# Editing an antibody Fv against a DUF6980 protein

The target is a bacterial DUF6980 domain-containing protein.

Target sequence: MSEHCCEMMRSNVENVCNEHPERKDCPDCLLEFHDASNLYGIIVHDGGNSMIAIDYCPWCGSKLVEDVQDD

Starting Fv, numbered sequentially along each chain: VH: QVQLVQSGAEVKKPGASVKVSCKGSGYTFSRGFIHWVRQAPGQRLEWIGEIGVPDRVIKYNQKFKGRVTLTVDISASTAYMELSSLRSEDTAVYYCARELITRRLAIWGQGTLVTVSS VL: DVVMTQSPLSLPVTPGEPASISCRSSQSLLVSPGYNRLNWYLQKPGQSPQLLIYGASNRASGVPDRFSGSGSGTDFTLKISRVEAEDVGVYYCMQSIQTPYTFGQGTKVEIK

Here is the predicted structure of the unmutated complex.
Amino acid sequence: MSEHCCEMMRSNVENVCNEHPERKDCPDCLLEFHDASNLYGIIVHDGGNSMIAIDYCPWCGSKLVEDVQDD
Amino acid sequence: QVQLVQSGAEVKKPGASVKVSCKGSGYTFSRGFIHWVRQAPGQRLEWIGEIGVPDRVIKYNQKFKGRVTLTVDISASTAYMELSSLRSEDTAVYYCARELITRRLAIWGQGTLVTVSS
Amino acid sequence: DVVMTQSPLSLPVTPGEPASISCRSSQSLLVSPGYNRLNWYLQKPGQSPQLLIYGASNRASGVPDRFSGSGSGTDFTLKISRVEAEDVGVYYCMQSIQTPYTFGQGTKVEIK
Repeated sequence: MSEHCCEMMRSNVENVCNEHPERKDCPDCLLEFHDASNLYGIIVHDGGNSMIAIDYCPWCGSKLVEDVQDD
Repeated sequence: QVQLVQSGAEVKKPGASVKVSCKGSGYTFSRGFIHWVRQAPGQRLEWIGEIGVPDRVIKYNQKFKGRVTLTVDISASTAYMELSSLRSEDTAVYYCARELITRRLAIWGQGTLVTVSS
Repeated sequence: DVVMTQSPLSLPVTPGEPASISCRSSQSLLVSPGYNRLNWYLQKPGQSPQLLIYGASNRASGVPDRFSGSGSGTDFTLKISRVEAEDVGVYYCMQSIQTPYTFGQGTKVEIK
């Protein structure tokens, strides 16, 4: 199970655009979360589905790769 | 296994404060959001607020403005809710819950009964 | 605040029969095409709430397929295709589109 790490990440993957039905097509949508692969990425606005995967939150510094919990 | 374990039941007089703890285990506590929800006897669930653990960003129900304080202690893997100026209407079971993707409150603590009586 | 209204508030059922619970919100819960910020919870007697449905129609992990959710915008429905004794408890809908997050009044499902 995964969670968004902080408010800035949560807001930047959840934001919606009234002018574009898909977030990848909205220039104001900068980040994407792919639930199936548990990956975060910077959206590449090239007309396709490209993104640049990131491993750490740029705001809170949390590691974004979901792990099995160890203490 | 992922768990949230809350502190035990409390009996308080009107005007006092109560601090309920919520200890997380089986996951990375330093990430995500902890929510607080209460349920008075026979009533619906009522959302109190949330705290983002790494950034301490708090959002809460304005009904509780000035009376509720949400905190975390990451080294203890514990979230706290303190409610001050208690009234008899604050008698309720208080829950903590962990948010998962899409605002799913999927993991809940066992609840803490707070009784306010004179 | 977004007001959540459930009906019925009490639902006595015979085991094996279907059940249907309605939830209406005072504002649209639709955040993107096909996704609504509407969750369903079950609170069994003496227990904490448990997540059943998220995004109006997605079953949470471990939830039997006799539970299904539907609806969009302001009108939502939870259905149980064949009620079992373990399904008794109070069902709540909850919106998460804006703070404060709010719950419906609850629908008490019980065996008659």

Every structure and binding outcome here is a computational prediction, not a measurement.

## Variant 1

Would tyrosine in place of VH Phe33, tryptophan in place of VH Arg103 and threonine in place of VL Tyr101 be a gain or a loss for binding?

Result: A large predicted loss, so the starting Fv remains the working design. VH Phe33 rests against target Cys6, Glu7 and Arg10, VH Arg103 forms a salt bridge with target Glu14, and VL Tyr101 grazes target Arg10. The variant cannot be placed reliably on the target, so its contacts are unknown.

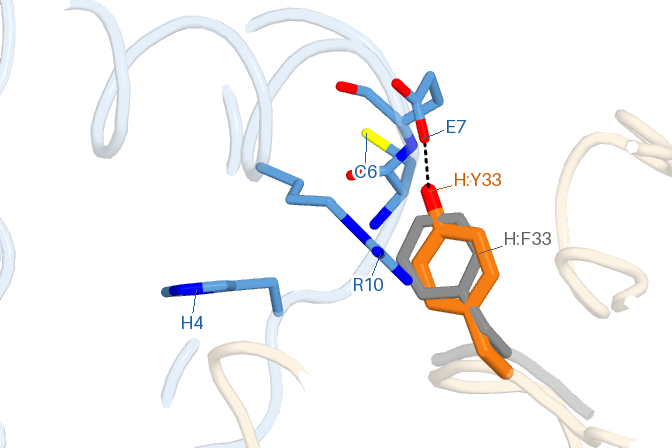
Tyrosine in place of VH Phe33, with the old side chain gray, the new orange, and target His4, Cys6, Glu7 and Arg10 blue. Only one of the repeated predictions is pictured each time, with dashes for its possible hydrogen bonds; the description keeps to bonds found in a majority of the models.

## Variant 2

Do leucine in place of VH Thr28, arginine in place of VH Phe33 and lysine in place of VL Ser32 strengthen binding?

Result: No, predicted binding gets much weaker, and no dependable complex emerges. The original threonine and serine only brush the target. Arginine at VH 33 may sacrifice aromatic packing and repel target Arg10, although its effect is not isolated.

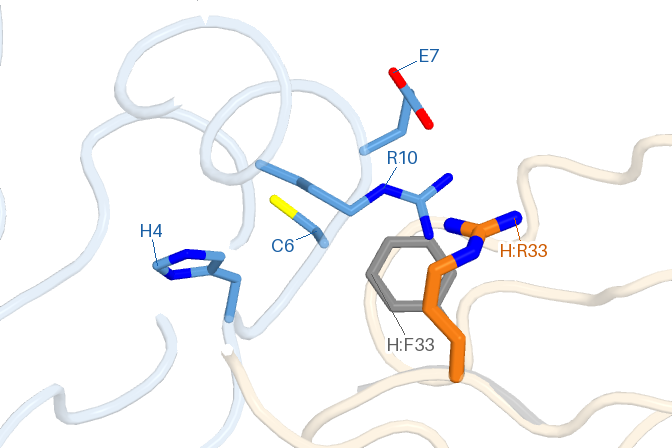
Arginine in place of VH Phe33, overlaid on the earlier pose near target Cys6, Glu7 and Arg10.

## Variant 3

Are threonine in place of VH Tyr27, tyrosine in place of VH Phe33 and tryptophan in place of VH Arg103 positive, negative or null for affinity?

Result: Strongly negative, by prediction, with the binding geometry unresolved. VH Tyr27 has no consistent target contact, so suspicion falls on the two edits shared with variant 1. An added hydroxyl or a bulky indole may fit poorly around target Arg10.

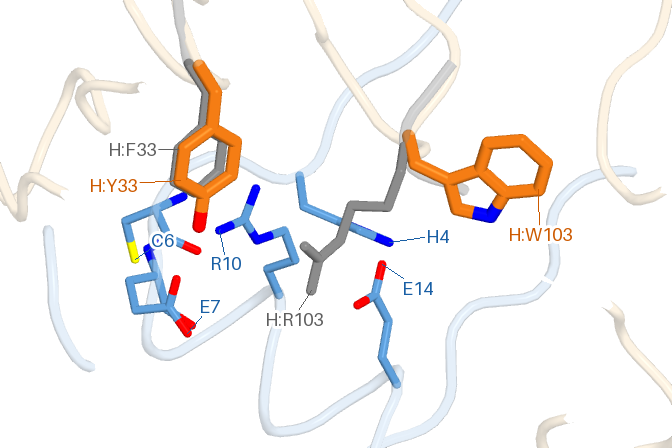
Tyrosine in place of VH Phe33 and tryptophan in place of VH Arg103, overlaid on the earlier pose near target Glu7, Arg10 and Glu14.

## Variant 4

True or false: aspartate in place of VH Glu50, leucine in place of VH Lys59 and arginine in place of VH Glu99 weaken binding?

Result: True, modelled binding becomes far weaker, with no trustworthy pose. In the working design, both glutamates pair with target Arg10, and the lysine pairs with target Glu7. Shortening one acid, reversing the other's charge and removing the lysine probably dismantles this network.

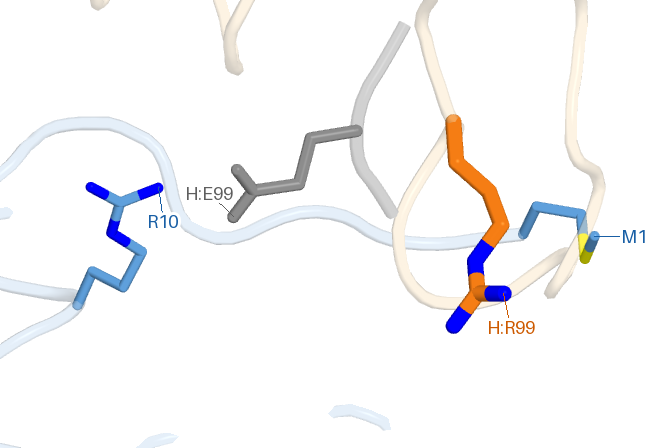
Arginine in place of VH Glu99, overlaid on the earlier pose near target Met1 and Arg10.

## Variant 5

Would serine in place of VH Gly52, alanine in place of VH Pro54 and asparagine in place of VL Ser32 be a gain or a loss?

Result: A predicted gain, and this becomes the working design. VH Ser52 hydrogen-bonds to the backbone of target Glu7, where glycine made no lasting contact. VH Ala54 keeps proline's contact with target Cys60 but loses Cys6, which VH Asp55 now touches. VL Asn32 sits more fully against target Val16. The new hydrogen bond plausibly helps, but the edits share the credit.

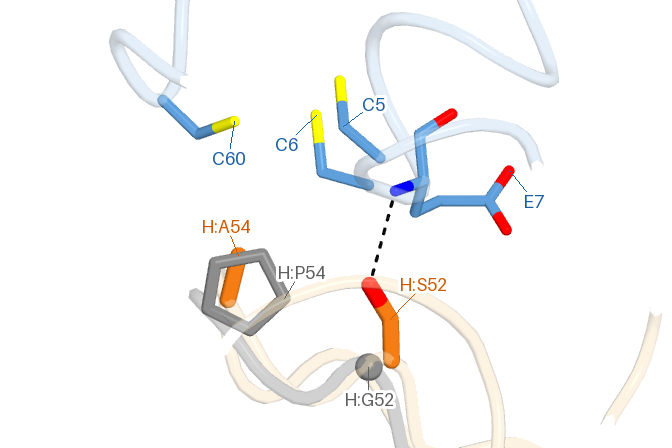
Alanine in place of VH Pro54 and serine in place of VH Gly52, with target Cys6, Glu7 and Cys60.

## Variant 6

Do isoleucine in place of VH Val53, glycine in place of VH Thr102 and methionine in place of VL Val31 strengthen binding?

Result: Yes, computed binding strengthens, and all three edits carry forward. Neither VH position engages the target consistently, before or after. VL Met31 reaches target Glu14 and Val16, which valine did not, suggesting that a longer hydrophobic side chain suits this patch.

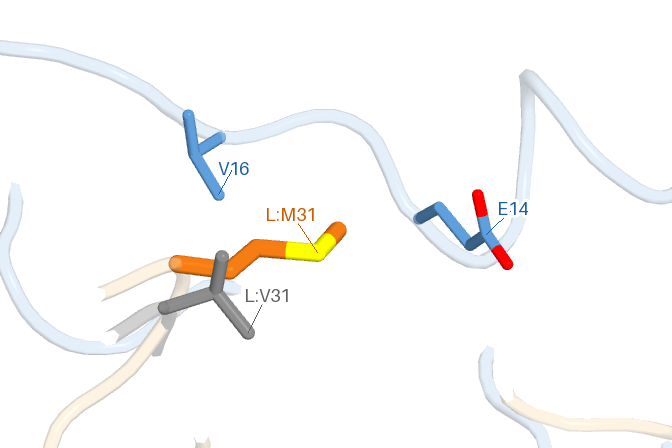
Methionine in place of VL Val31, with target Glu14 and Val16.

## Variant 7

Are glutamate in place of VH Ile101, phenylalanine in place of VH Arg103 and tyrosine in place of VL Asn32 positive, negative or null for affinity?

Result: Strongly negative in the prediction, which finds no convincing placement. VH Ile101 makes a backbone hydrogen bond with target Ser2 and nestles against target Glu3, His4 and Phe33. Burying a charge there is probably costly. The VH Arg103 salt bridge is also removed, while VL Asn32 was by now only skimming target Val16.

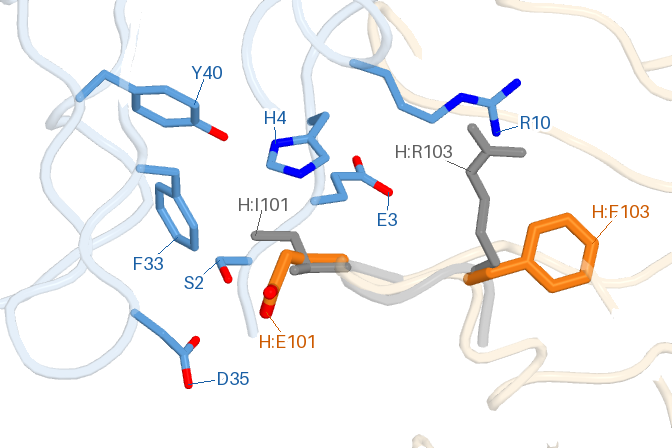
Glutamate in place of VH Ile101 and phenylalanine in place of VH Arg103, with target Ser2, His4, Arg10 and Phe33.

## Variant 8

True or false: threonine in place of VH Glu99, glutamine in place of VH Arg103 and aspartate in place of VL Tyr101 weaken binding?

Result: True, binding is expected to be much weaker, and the pose is uncertain. The neutral VH replacements cannot reproduce the salt bridges to target Arg10 and Glu14. An acid at VL 101, near target Arg10, apparently does not compensate.

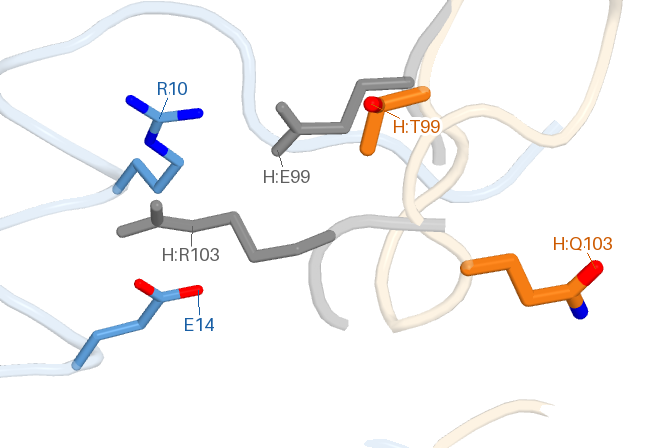
Glutamine in place of VH Arg103 and threonine in place of VH Glu99, overlaid on the earlier pose near target Arg10 and Glu14.

## Variant 9

Would aspartate in place of VH Ser52, leucine in place of VH Glu99 and histidine in place of VH Arg104 be a gain or a loss?

Result: A large predicted loss, without a reliable complex. Leucine cannot pair with target Arg10 as VH Glu99 does, and aspartate may be repelled by target Glu7, serine's hydrogen-bond partner. VH Arg104 has no persistent contact to lose.

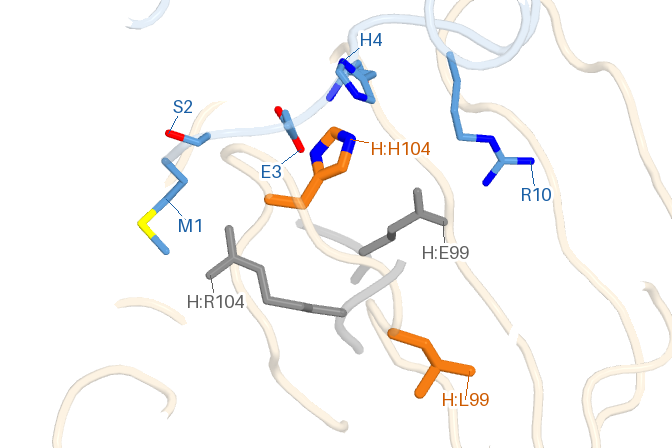
Histidine in place of VH Arg104 and leucine in place of VH Glu99, overlaid on the earlier pose near target Met1, Glu3 and Arg10.

## Variant 10

Do tyrosine in place of VH Arg98, lysine in place of VH Arg103 and asparagine in place of VL Tyr35 strengthen binding?

Result: Yes, predicted binding strengthens, giving a new working design. VH Tyr98 trades a salt bridge with target Glu3 for a hydrogen bond plus packing, possibly a snugger fit. VH Lys103 lets go of the target, but VH Arg104 takes over the bridge to target Glu14, so VH Arg103 is not indispensable. VL 35 makes no regular contact either way.

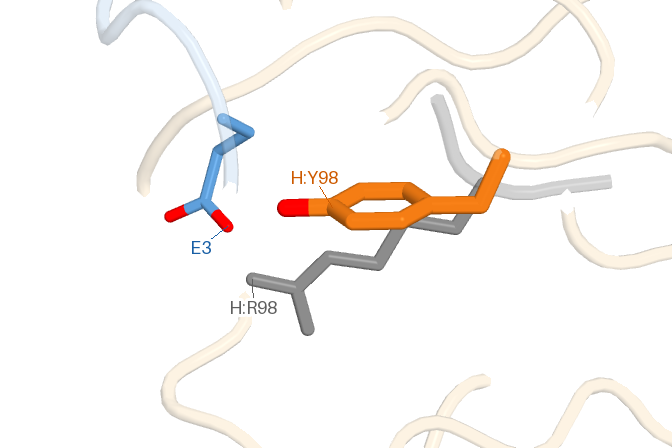
Tyrosine in place of VH Arg98, with target Glu3.

## Variant 11

Are arginine in place of VH Tyr98, proline in place of VH Ile101 and tyrosine in place of VL Arg37 positive, negative or null for affinity?

Result: Strongly negative, as modelled. Proline preserves the packing but loses the backbone hydrogen bond to target Ser2, probably because it lacks an amide hydrogen. VH Arg98 pairs with target Glu3, while VH Arg31 loses that salt bridge. VL Tyr37 leans more fully on target Glu14, whose bridge to VH Arg104 disappears.

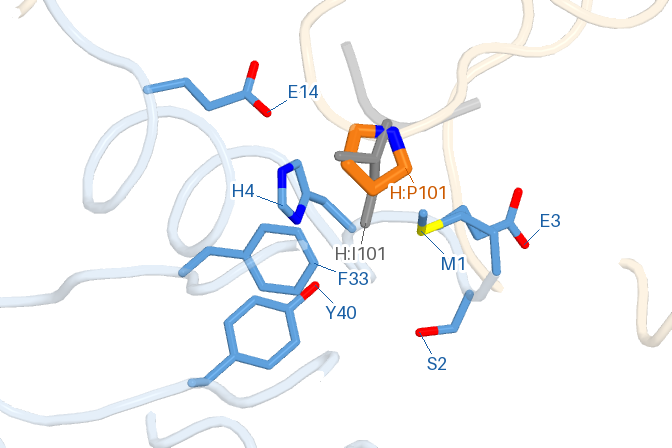
Proline in place of VH Ile101, with target Ser2, Glu3, His4 and Phe33.

## Variant 12

True or false: isoleucine in place of VH Val57, arginine in place of VH Tyr98 and asparagine in place of VL Pro33 weaken binding?

Result: True, computed binding weakens. VH 57 still touches target Glu7, and VL 33 shifts from target Pro21 to Val16. VH Arg98 again bridges to target Glu3 while VH Arg31 stops doing so. The arginines may compete, although both formed that bridge in the starting Fv.

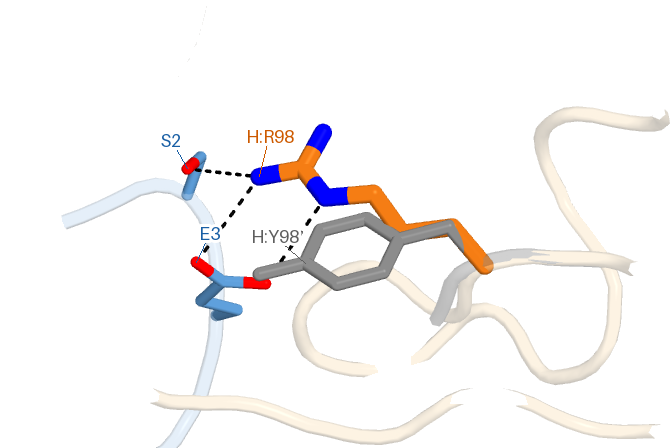
Arginine in place of VH Tyr98, with target Ser2 and Glu3.

## Variant 13

Would isoleucine in place of VH Leu100, alanine in place of VH Ile101 and aspartate in place of VH Arg104 be a gain or a loss?

Result: A large predicted loss, leaving no credible pose. Alanine is probably too small to cover target His4 and Phe33, and aspartate may repel target Glu14, which arginine attracted. Isoleucine could also disturb VH 100's contact with target Ser2.

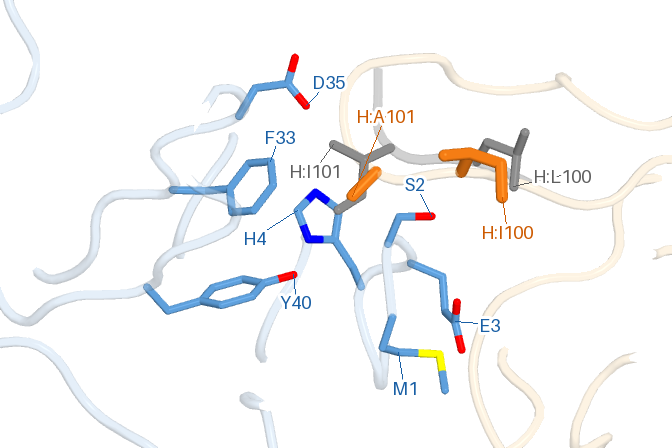
Alanine in place of VH Ile101 and isoleucine in place of VH Leu100, with target Ser2, His4 and Phe33.

## Variant 14

Do asparagine in place of VH Arg31, alanine in place of VH Ser52 and arginine in place of VH Tyr98 strengthen binding?

Result: No, predicted binding gets weaker. VH Asn31 hydrogen-bonds to target Ser62 but gives up arginine's salt bridge with target Glu3 and its bonds to the backbone of target Glu3 and Lys63. Alanine loses the hydrogen bond to target Glu7. The salt bridge from VH Arg98 to target Glu3 apparently cannot offset these losses.

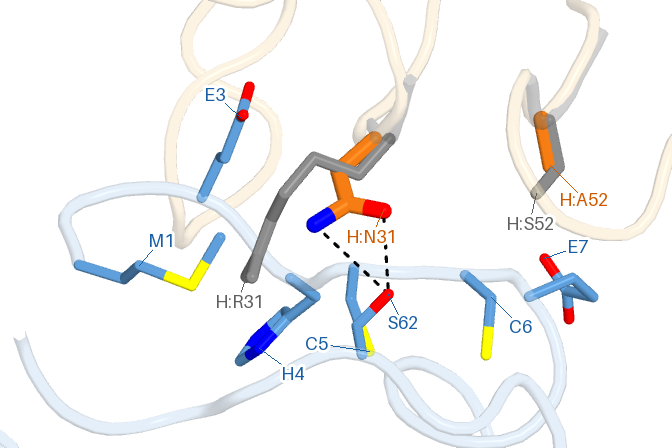
Asparagine in place of VH Arg31 and alanine in place of VH Ser52, with target Glu3, Cys5, Glu7 and Ser62.

## Variant 15

Are phenylalanine in place of VH Arg31, alanine in place of VH Ser52 and arginine in place of VH Tyr98 positive, negative or null for affinity?

Result: Predicted to be strongly negative. VH Phe31 lies against target Glu3, Cys5 and Ser62 without hydrogen bonding, and VH Arg104 loses its bridge to target Glu14. Only VH 31 differs from variant 14, so the steeper drop suggests that this position prefers a polar side chain.

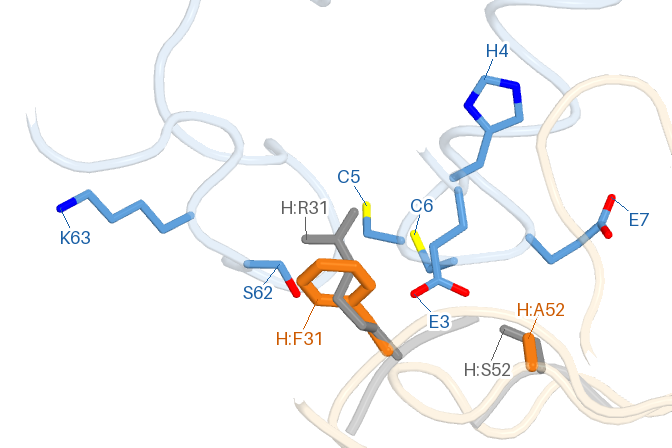
Phenylalanine in place of VH Arg31 and alanine in place of VH Ser52, with target Glu3, Cys5, Glu7 and Ser62.

## What the target wants

The best design combines variants 5, 6 and 10. It is predicted to bind far better than the start, with moderate confidence in its interface.

Final sequence: VH: QVQLVQSGAEVKKPGASVKVSCKGSGYTFSRGFIHWVRQAPGQRLEWIGEISIADRVIKYNQKFKGRVTLTVDISASTAYMELSSLRSEDTAVYYCAYELIGKRLAIWGQGTLVTVSS VL: DVVMTQSPLSLPVTPGEPASISCRSSQSLLMNPGNNRLNWYLQKPGQSPQLLIYGASNRASGVPDRFSGSGSGTDFTLKISRVEAEDVGVYYCMQSIQTPYTFGQGTKVEIK

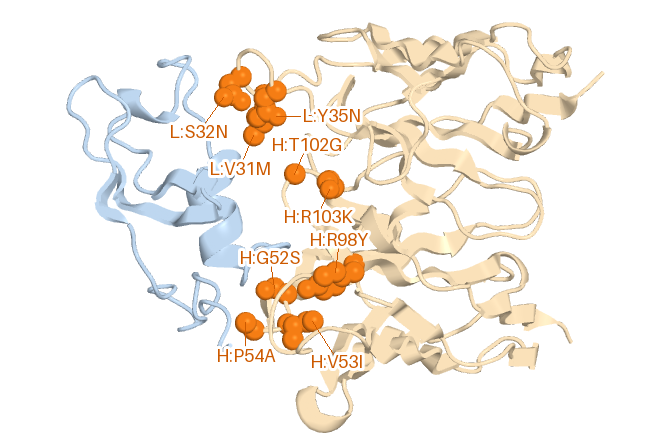
The final complex, with the target pale blue, the binder pale orange and side chains that differ from the start as orange spheres.

Along the target's N-terminus, the predictions favor arginine at VH 31, tyrosine at VH 98 and a sizeable hydrophobe at VH 101, with backbone hydrogen bonds from VH Gly32 and Ile101. Around target Glu7 and Arg10, they favor phenylalanine at VH 33, glutamates at VH 50 and 99, lysine at VH 59, and hydrogen bonds from VH Ser52 and Asp55. Target Glu14 appears to want an arginine at VH 103 or 104, while VL Met31, Asn32 and Pro33 cover target Val16 and Pro21.

The predictions disfavor tyrosine or arginine at VH 33, losing the acid at VH 99, phenylalanine at VH 31, and glutamate, alanine or proline at VH 101. Because the edits came in groups, most of these single-position preferences remain inferences.